# Shaping a minibinder for a DUF1330 protein

A leucine on one strand of the DUF1330 domain-containing protein from Streptomyces palmae offers a binder two things at once: a nonpolar side chain to lean on and a backbone open to hydrogen bonding. Our 94-residue minibinder covers this leucine along with a neighboring helix and nearby loops.

Target sequence: MADLPPGAHPRRDRGLRPPGPLRDHPPHHHAPDRRREDLTVMSAYVIAEAELTGDPRVVADYSAKLVSTIEPHGGRYLVRGAPWQVLEGESKAFTGVIEFPTPQAARRWYESPAYQEILPLRARNTRGTIMIFEGVSAP

Starting binder: MEEISIEELIELSKKLLKEIDKLSVDDALKEIKKIFNAYVQNFSHEEDDELEIIFSYSYAVYQVKKSRKKGKSSKKMKKYIKKYLKVLLEKLEQ

Predicted complex (target, then binder):
Amino acid sequence: MADLPPGAHPRRDRGLRPPGPLRDHPPHHHAPDRRREDLTVMSAYVIAEAELTGDPRVVADYSAKLVSTIEPHGGRYLVRGAPWQVLEGESKAFTGVIEFPTPQAARRWYESPAYQEILPLRARNTRGTIMIFEGVSAP
Amino acid sequence: MEEISIEELIELSKKLLKEIDKLSVDDALKEIKKIFNAYVQNFSHEEDDELEIIFSYSYAVYQVKKSRKKGKSSKKMKKYIKKYLKVLLEKLEQ
């Protein structure tokens, strides 16, 4: 899962994030954008893609230690492995998806001392991306 | 690759190990991709073992690409492919 080098803290502040389904209102000029702390709670997803550039056993050790770091923040794996099939293009060999209750929970996990302690095992031995996504609203 | 038994995958992997020196690097890469895809589509292991297989495949592909850019020999590049096959066989046969 989280197999990427650490970067600067994610910057999510673009000021243009559309909030909810009522965003279909015509852009009538003065409707405020929804704030990220609105009352609708949406799940968040940490999505990572990685290729191995270093020792696979070190990254496997990281992966074994990773699970205990995500659970205290409400995280759970949804996807952890290789693509079952690549339909178009090229993929990295590993994809991970961890669901969290909120983007803030995912960020707290990433910044947590427990995760930061194991992060170098991944960061020094992989190349790729790790990103936090807000989920879409369930129907 | 169609549905395959674990015994058939082991046999294919062992055969490739024996014959890899007769293949071009590109043909060897094509063969390990087929074997890896067959593994992913047909089997699962305990999470740690499955991840080690995936990671060793990714490392082999990366190291072949890197070695090719550095002008290393076909023998050197195939050594990384053999290493992946040995990891896979170790996990399949335990």

All structures and binding effects described here come from computational prediction, and none is a laboratory measurement.

The binder's third helix lies across target L52, P56 and F94, while its second helix meets target A82 and W84. Each round makes two substitutions in the parent, meaning the best design so far.

## Round 1: D48->F and Y62->L

On the binder's third helix, D48 grazes target A64 and Y62 rests against target L52 and T53. What happens when both become more hydrophobic?

Predicted affinity falls sharply, and the variant has no reliable placement on the target. Leucine may cover less surface than the tyrosine ring, but D48->F could also be responsible.

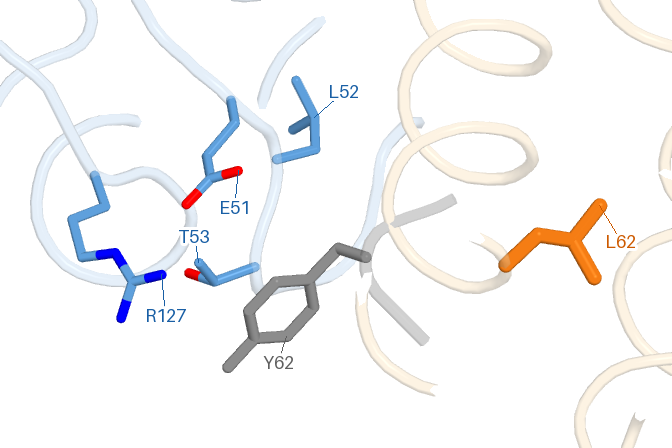
Y62->L overlaid on the parent's pose near target L52 and T53, with the old side chain gray, the new one orange and target residues blue. Dashes in these pictures mark polar contacts in a single prediction; some don't hold up in repeat predictions, and the text doesn't count them.

## Round 2: F55->V and S58->T

Binder F55 nestles among target L52, P56, V59, A60 and F94, while binder S58 touches target L52 and hydrogen-bonds to its backbone. Can valine and threonine do these jobs?

The result is a steep fall in predicted affinity, with no trustworthy pose. Valine probably underfills the hydrophobic patch, and threonine's extra methyl group may crowd the strand.

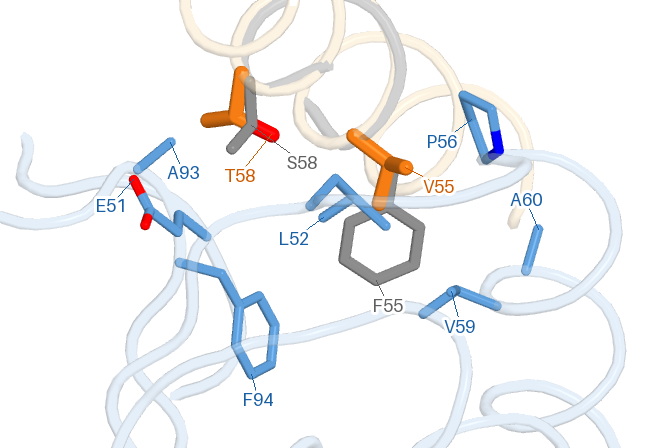
F55->V and S58->T on the parent's pose, beside target L52, P56, V59 and F94.

## Round 3: Y57->Q and E90->V

Binder Y57, on the third helix, only brushes target A93, and binder E90, on the fourth, makes no lasting contact. How much do such peripheral residues matter?

Predicted affinity falls a long way, and the binding arrangement becomes uncertain. The parent's contacts do not explain this, though either substitution might disturb the binder's own fold.

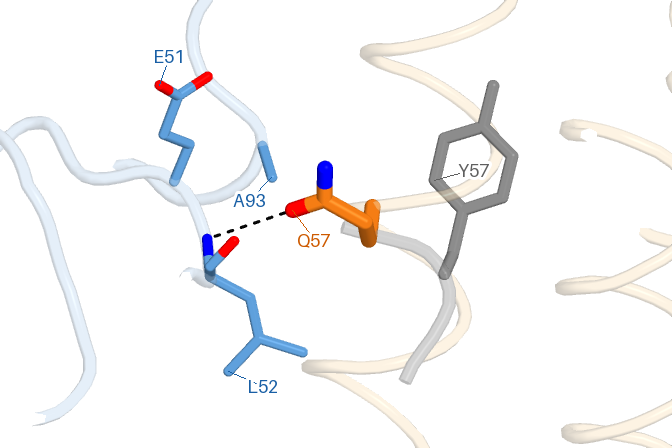
Y57->Q with target E51, L52 and A93.

## Round 4: S58->W and E90->L

Tryptophan replaces the serine bonded to the backbone of target L52, and leucine replaces binder E90, outside the interface. Does a larger side chain help beside the strand?

A large fall in predicted affinity follows, and no dependable pose emerges. Tryptophan removes the serine hydroxyl and probably needs more room than is available, although E90->L may contribute.

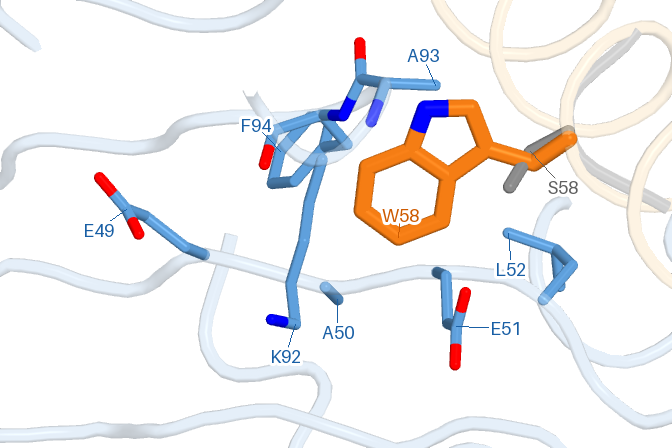
S58->W on the parent's pose, near target E51, L52, A93 and F94.

## Round 5: F55->I and E90->D

Binder F55, on the patch around target V59 and F94, stays hydrophobic as isoleucine. Binder E90, with no target partner, stays acidic as aspartate. Is keeping the chemical class enough?

Predicted affinity falls heavily, leaving the binder without a convincing placement. Isoleucine may be a poor match for a surface that accommodates a flat ring. However, every variant altering binder E90 also fares badly, so the cause remains open.

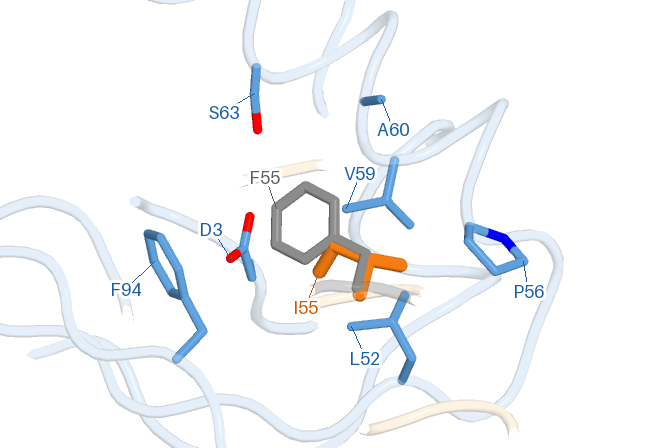
F55->I on the parent's pose, among target L52, P56, V59, A60 and F94.

## Round 6: F55->E and Y62->A

Both binder rings touch target L52, with F55 also reaching target F94 and Y62 reaching target T53. What comes of trading them for glutamate and alanine?

Predicted affinity falls far below the parent's, and the pose is unresolved. Burying a charge among nonpolar residues is likely costly, and alanine would leave much of the tyrosine's footprint bare.

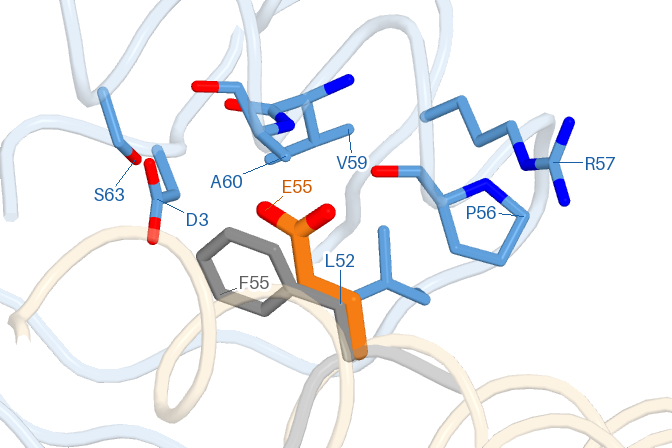
F55->E on the parent's pose, facing target L52, P56, V59 and A60.

## Round 7: N37->Q and K78->G

Neither N37, on the binder's second helix, nor K78, on its fourth, consistently touches the target. Can replacing them make a difference?

Predicted affinity rises, and this variant becomes the parent, carrying both substitutions forward. Neither new residue gains a steady contact, so the interface offers no explanation, and neither can be credited alone.

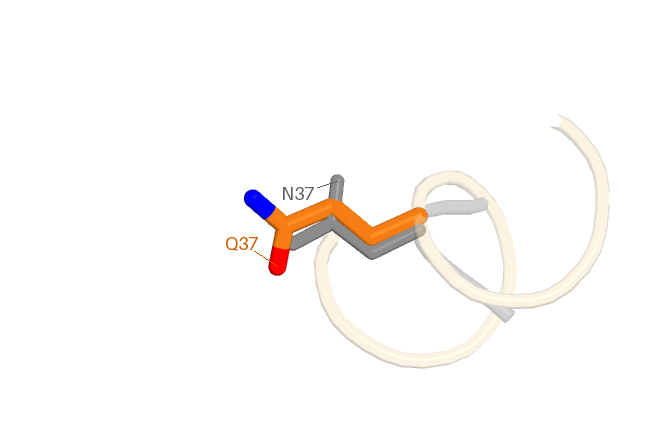
N37->Q, with no target residue near enough to draw.

## Round 8: S44->I and Y62->W

Binder S44 sits in a loop without a target partner, while binder Y62 lies on target L52 and T53. How does a bigger ring fare alongside a more hydrophobic loop?

Predicted affinity falls, so the parent stays. Binder W62 keeps the tyrosine's partners and adds target R127, while I44 finds none. The larger ring may fit awkwardly, or isoleucine may suit the loop poorly. An added contact need not mean a better design.

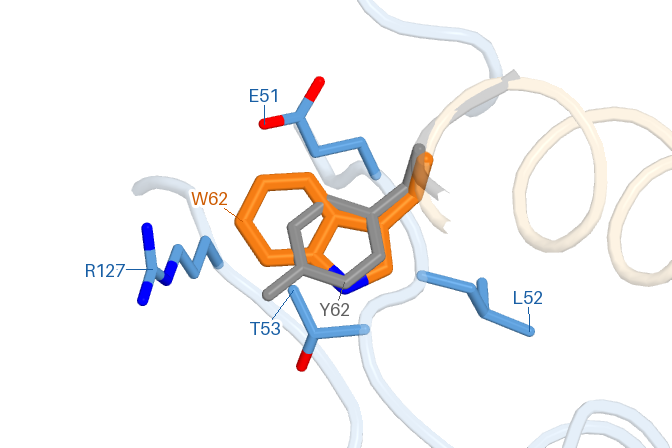
Y62->W beside target L52, T53 and R127.

## Round 9: K65->R and K76->E

These binder lysines, on the third and fourth helices respectively, have no regular target partners. What follows when one keeps its charge and the other reverses it?

Predicted affinity is essentially unchanged, and neither substitution is kept. Binder R65 forms a salt bridge with target E90, while E76 stays unengaged. Water competes for exposed charges, which may make the new bridge worth little.

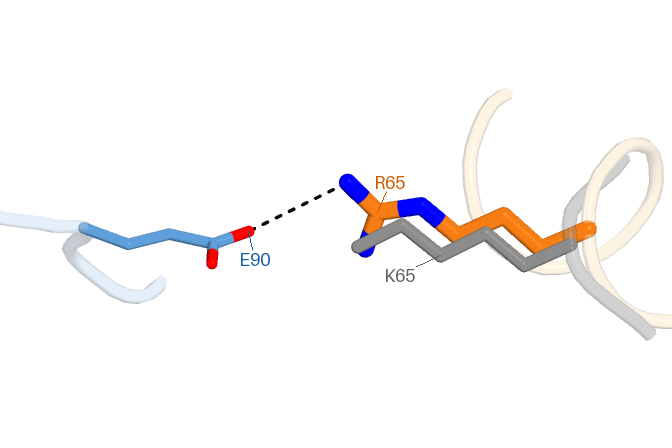
K65->R with target E90.

## Round 10: E46->P and S56->A

Binder E46 is a loop residue with no stable contact, and S56, on the third helix, skims target P56. Do a stiffer loop and a helix-friendly alanine change anything?

Predicted affinity holds about level, and the parent remains. The pose shifts: binder P46 grazes target R80, A56 has no lasting contact, and F55 gains target S63. These small changes may offset one another.

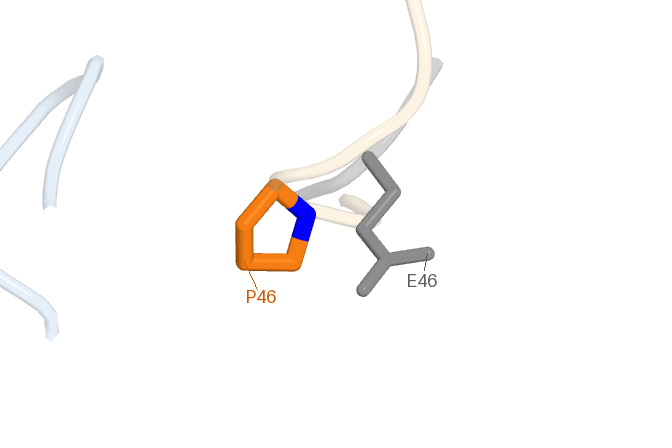
E46->P with the parent overlaid on the new pose and no target residue close enough to show.

## Round 11: K65->R and E93->Q

Neither binder K65 nor E93, near the end of the fourth helix, holds on to the target. Does arginine behave differently with this companion?

There is little movement in predicted affinity, and the pair is set aside. R65 now only brushes target E51. Elsewhere, binder Q37 hydrogen-bonds to the backbone of target W84 and binder E52 forms a salt bridge with target R57, without evident benefit.

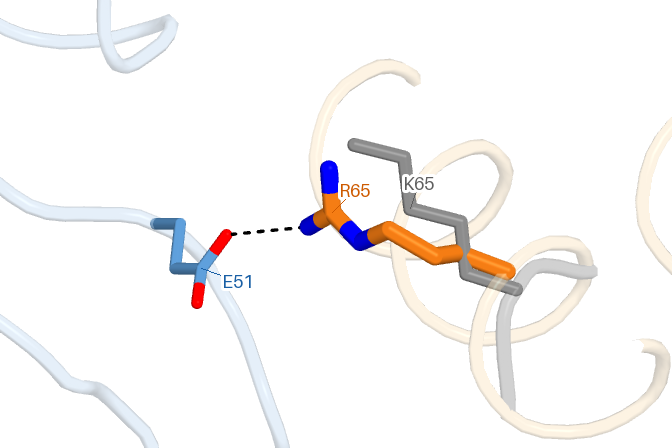
K65->R with target E51.

## Round 12: E52->L and K76->E

Binder E52, on the third helix, pairs with target R57 in the starting design but hardly touches it in the parent. Binder K76 has no steady partner. What do leucine and glutamate bring?

They bring a rise in predicted affinity, and both pass into the new parent. Binder L52 settles against target P56, R57 and A60, while E76 remains outside the interface. Nonpolar packing on the target helix is the likelier cause, since K76->E shows no benefit in round 9, but the leucine is never tested alone.

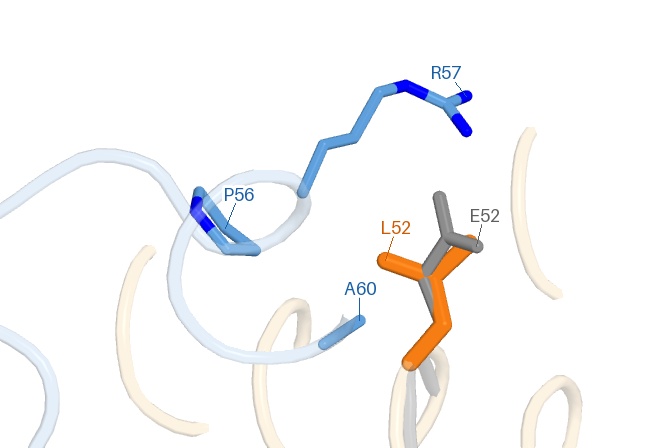
E52->L beside target P56, R57 and A60.

## Round 13: Q41->L and L51->F

On the binder's second helix, Q41 lies against target W84 and hydrogen-bonds to its backbone. On the third, L51 meets target R80 and F94. Is more nonpolar surface useful here too?

Predicted affinity falls steeply. Binder L41 still touches W84, but its side chain cannot form the hydrogen bond, and F51 adds target S63 to the existing partners. The lost bond, crowding by the ring, or both could account for the result.

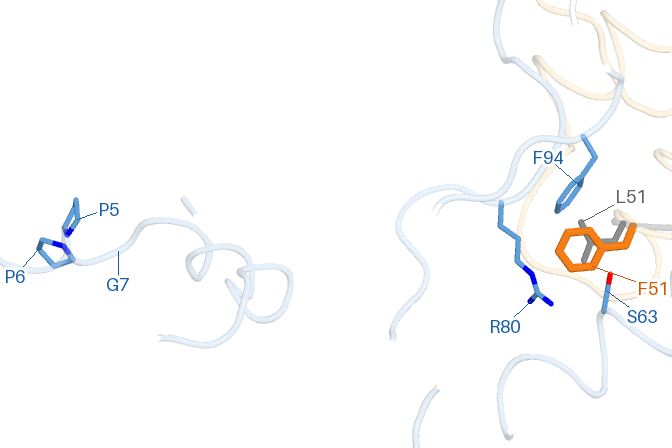
L51->F near target S63, R80 and F94.

## Round 14: D48->K and L52->W

Binder D48 just reaches target A64, and binder L52 covers target P56, R57 and A60. How do a reversed charge and a bulkier side chain compare?

This pair makes predicted affinity fall. Binder K48 has no steady contact, and W52 retains target P56 and R57 but loses A60. Tryptophan may sit less snugly on the helix, though the charge reversal could matter too.

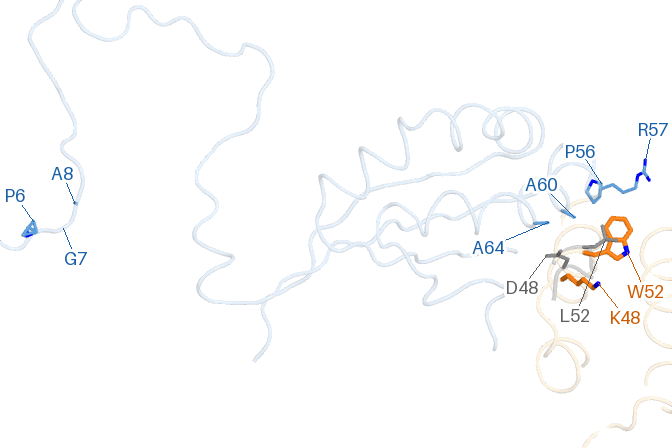
L52->W and D48->K with target P56, R57, A60 and A64.

## Round 15: E47->P and S58->L

Binder loop residue E47, initially paired with target R80, has no persistent contact in this parent. Binder S58 still bonds to the backbone of target L52. Will proline and leucine fit?

The fall in predicted affinity is large, and the binder cannot be placed reliably. Like tryptophan, leucine adds bulk and removes the hydroxyl, which probably disrupts the close approach to the strand. Proline may also distort the loop.

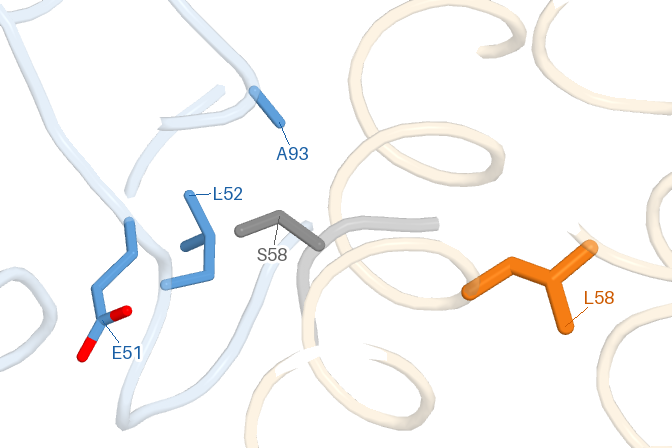
S58->L on the parent's pose, near target E51, L52 and A93.

## Round 16: M1->F and E3->I

M1 and E3 lie at the binder's amino terminus, with no sustained target contact. Can hydrophobic replacements extend the interface?

Predicted affinity stays much the same, as does the parent. Neither new residue engages the target. Binder E47 regains its salt bridge to target R80 while binder L52 loses target A60, perhaps an even trade.

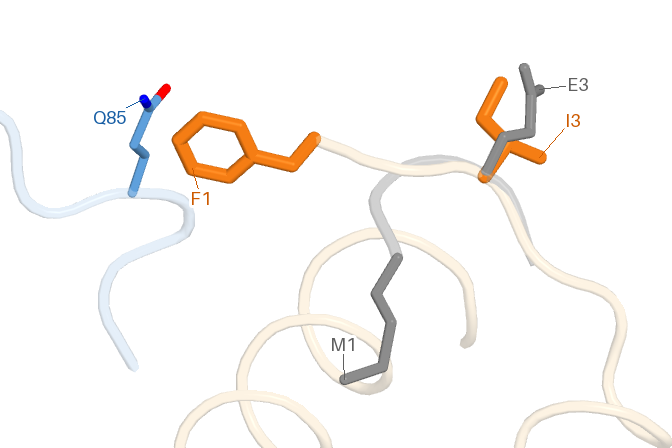
M1->F and E3->I with target Q85, the parent overlaid on the new pose.

## Round 17: K18->N and S24->E

K18, on the binder's first helix, and S24, in the following loop, both lack target partners. Does making this region more negative have an effect?

No appreciable change in predicted affinity results, and the parent is retained. Both replacements stay out of the interface, which probably explains why they matter so little.

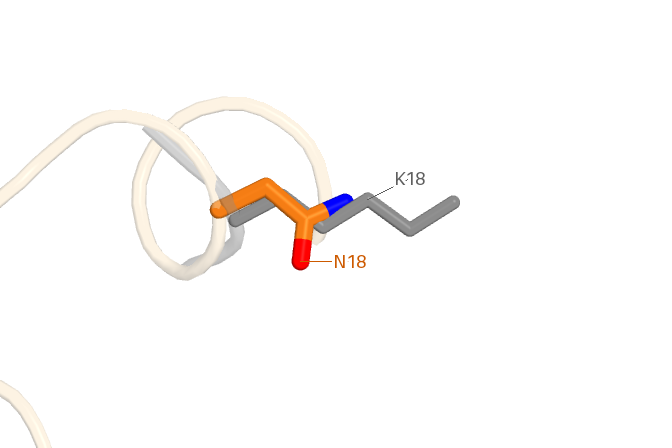
K18->N, with no target residue within drawing range.

## What the target asks of a binder

The best design is the round 12 variant, which carries N37->Q, E52->L, K76->E and K78->G. Its predicted affinity exceeds the starting design's, and its interface is modelled with confidence.

Final binder: MEEISIEELIELSKKLLKEIDKLSVDDALKEIKKIFQAYVQNFSHEEDDELLIIFSYSYAVYQVKKSRKKGKSSKEMGKYIKKYLKVLLEKLEQ

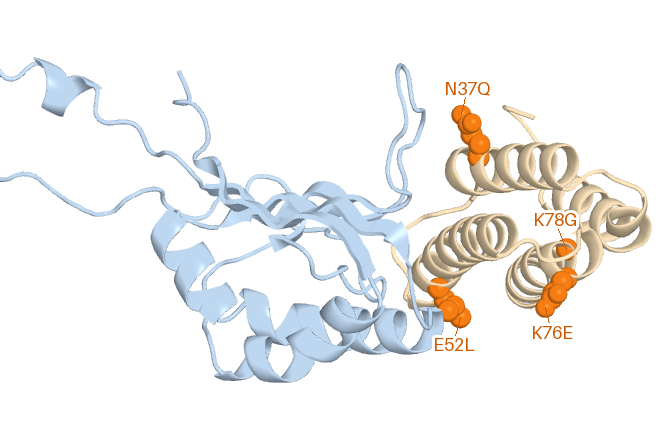
The final complex, with the target pale blue, the binder pale orange and side chains that differ from the start as orange spheres.

The predictions favor a binder helix with closely fitted side chains. Aromatic F55 fills the patch formed by target L52, P56, V59, A60 and F94. Small, polar S58 bonds to the backbone of target L52, and tyrosines at binder positions 59 and 62 cover target L52 and T53. Leucine appears to suit binder position 51, against target R80 and F94, and position 52, against target P56, R57 and A60. From the binder's second helix, hydrophobic F36 and V40 meet target A82, while Q41 supplies a hydrogen bond to the backbone of target W84.

The predictions disfavor variants that remove the ring at binder position 55, enlarge S58, replace Y62, give up the Q41 hydrogen bond, or put bulky aromatics at 51 or 52. Binder D48, Y57 and E90 also deserve caution despite their sparse contacts. Because substitutions come in pairs, each of these preferences is an inference. Overall, the predictions favor snug nonpolar packing and intact hydrogen bonds to the target's backbone, and they show little reward for extra salt bridges at the rim.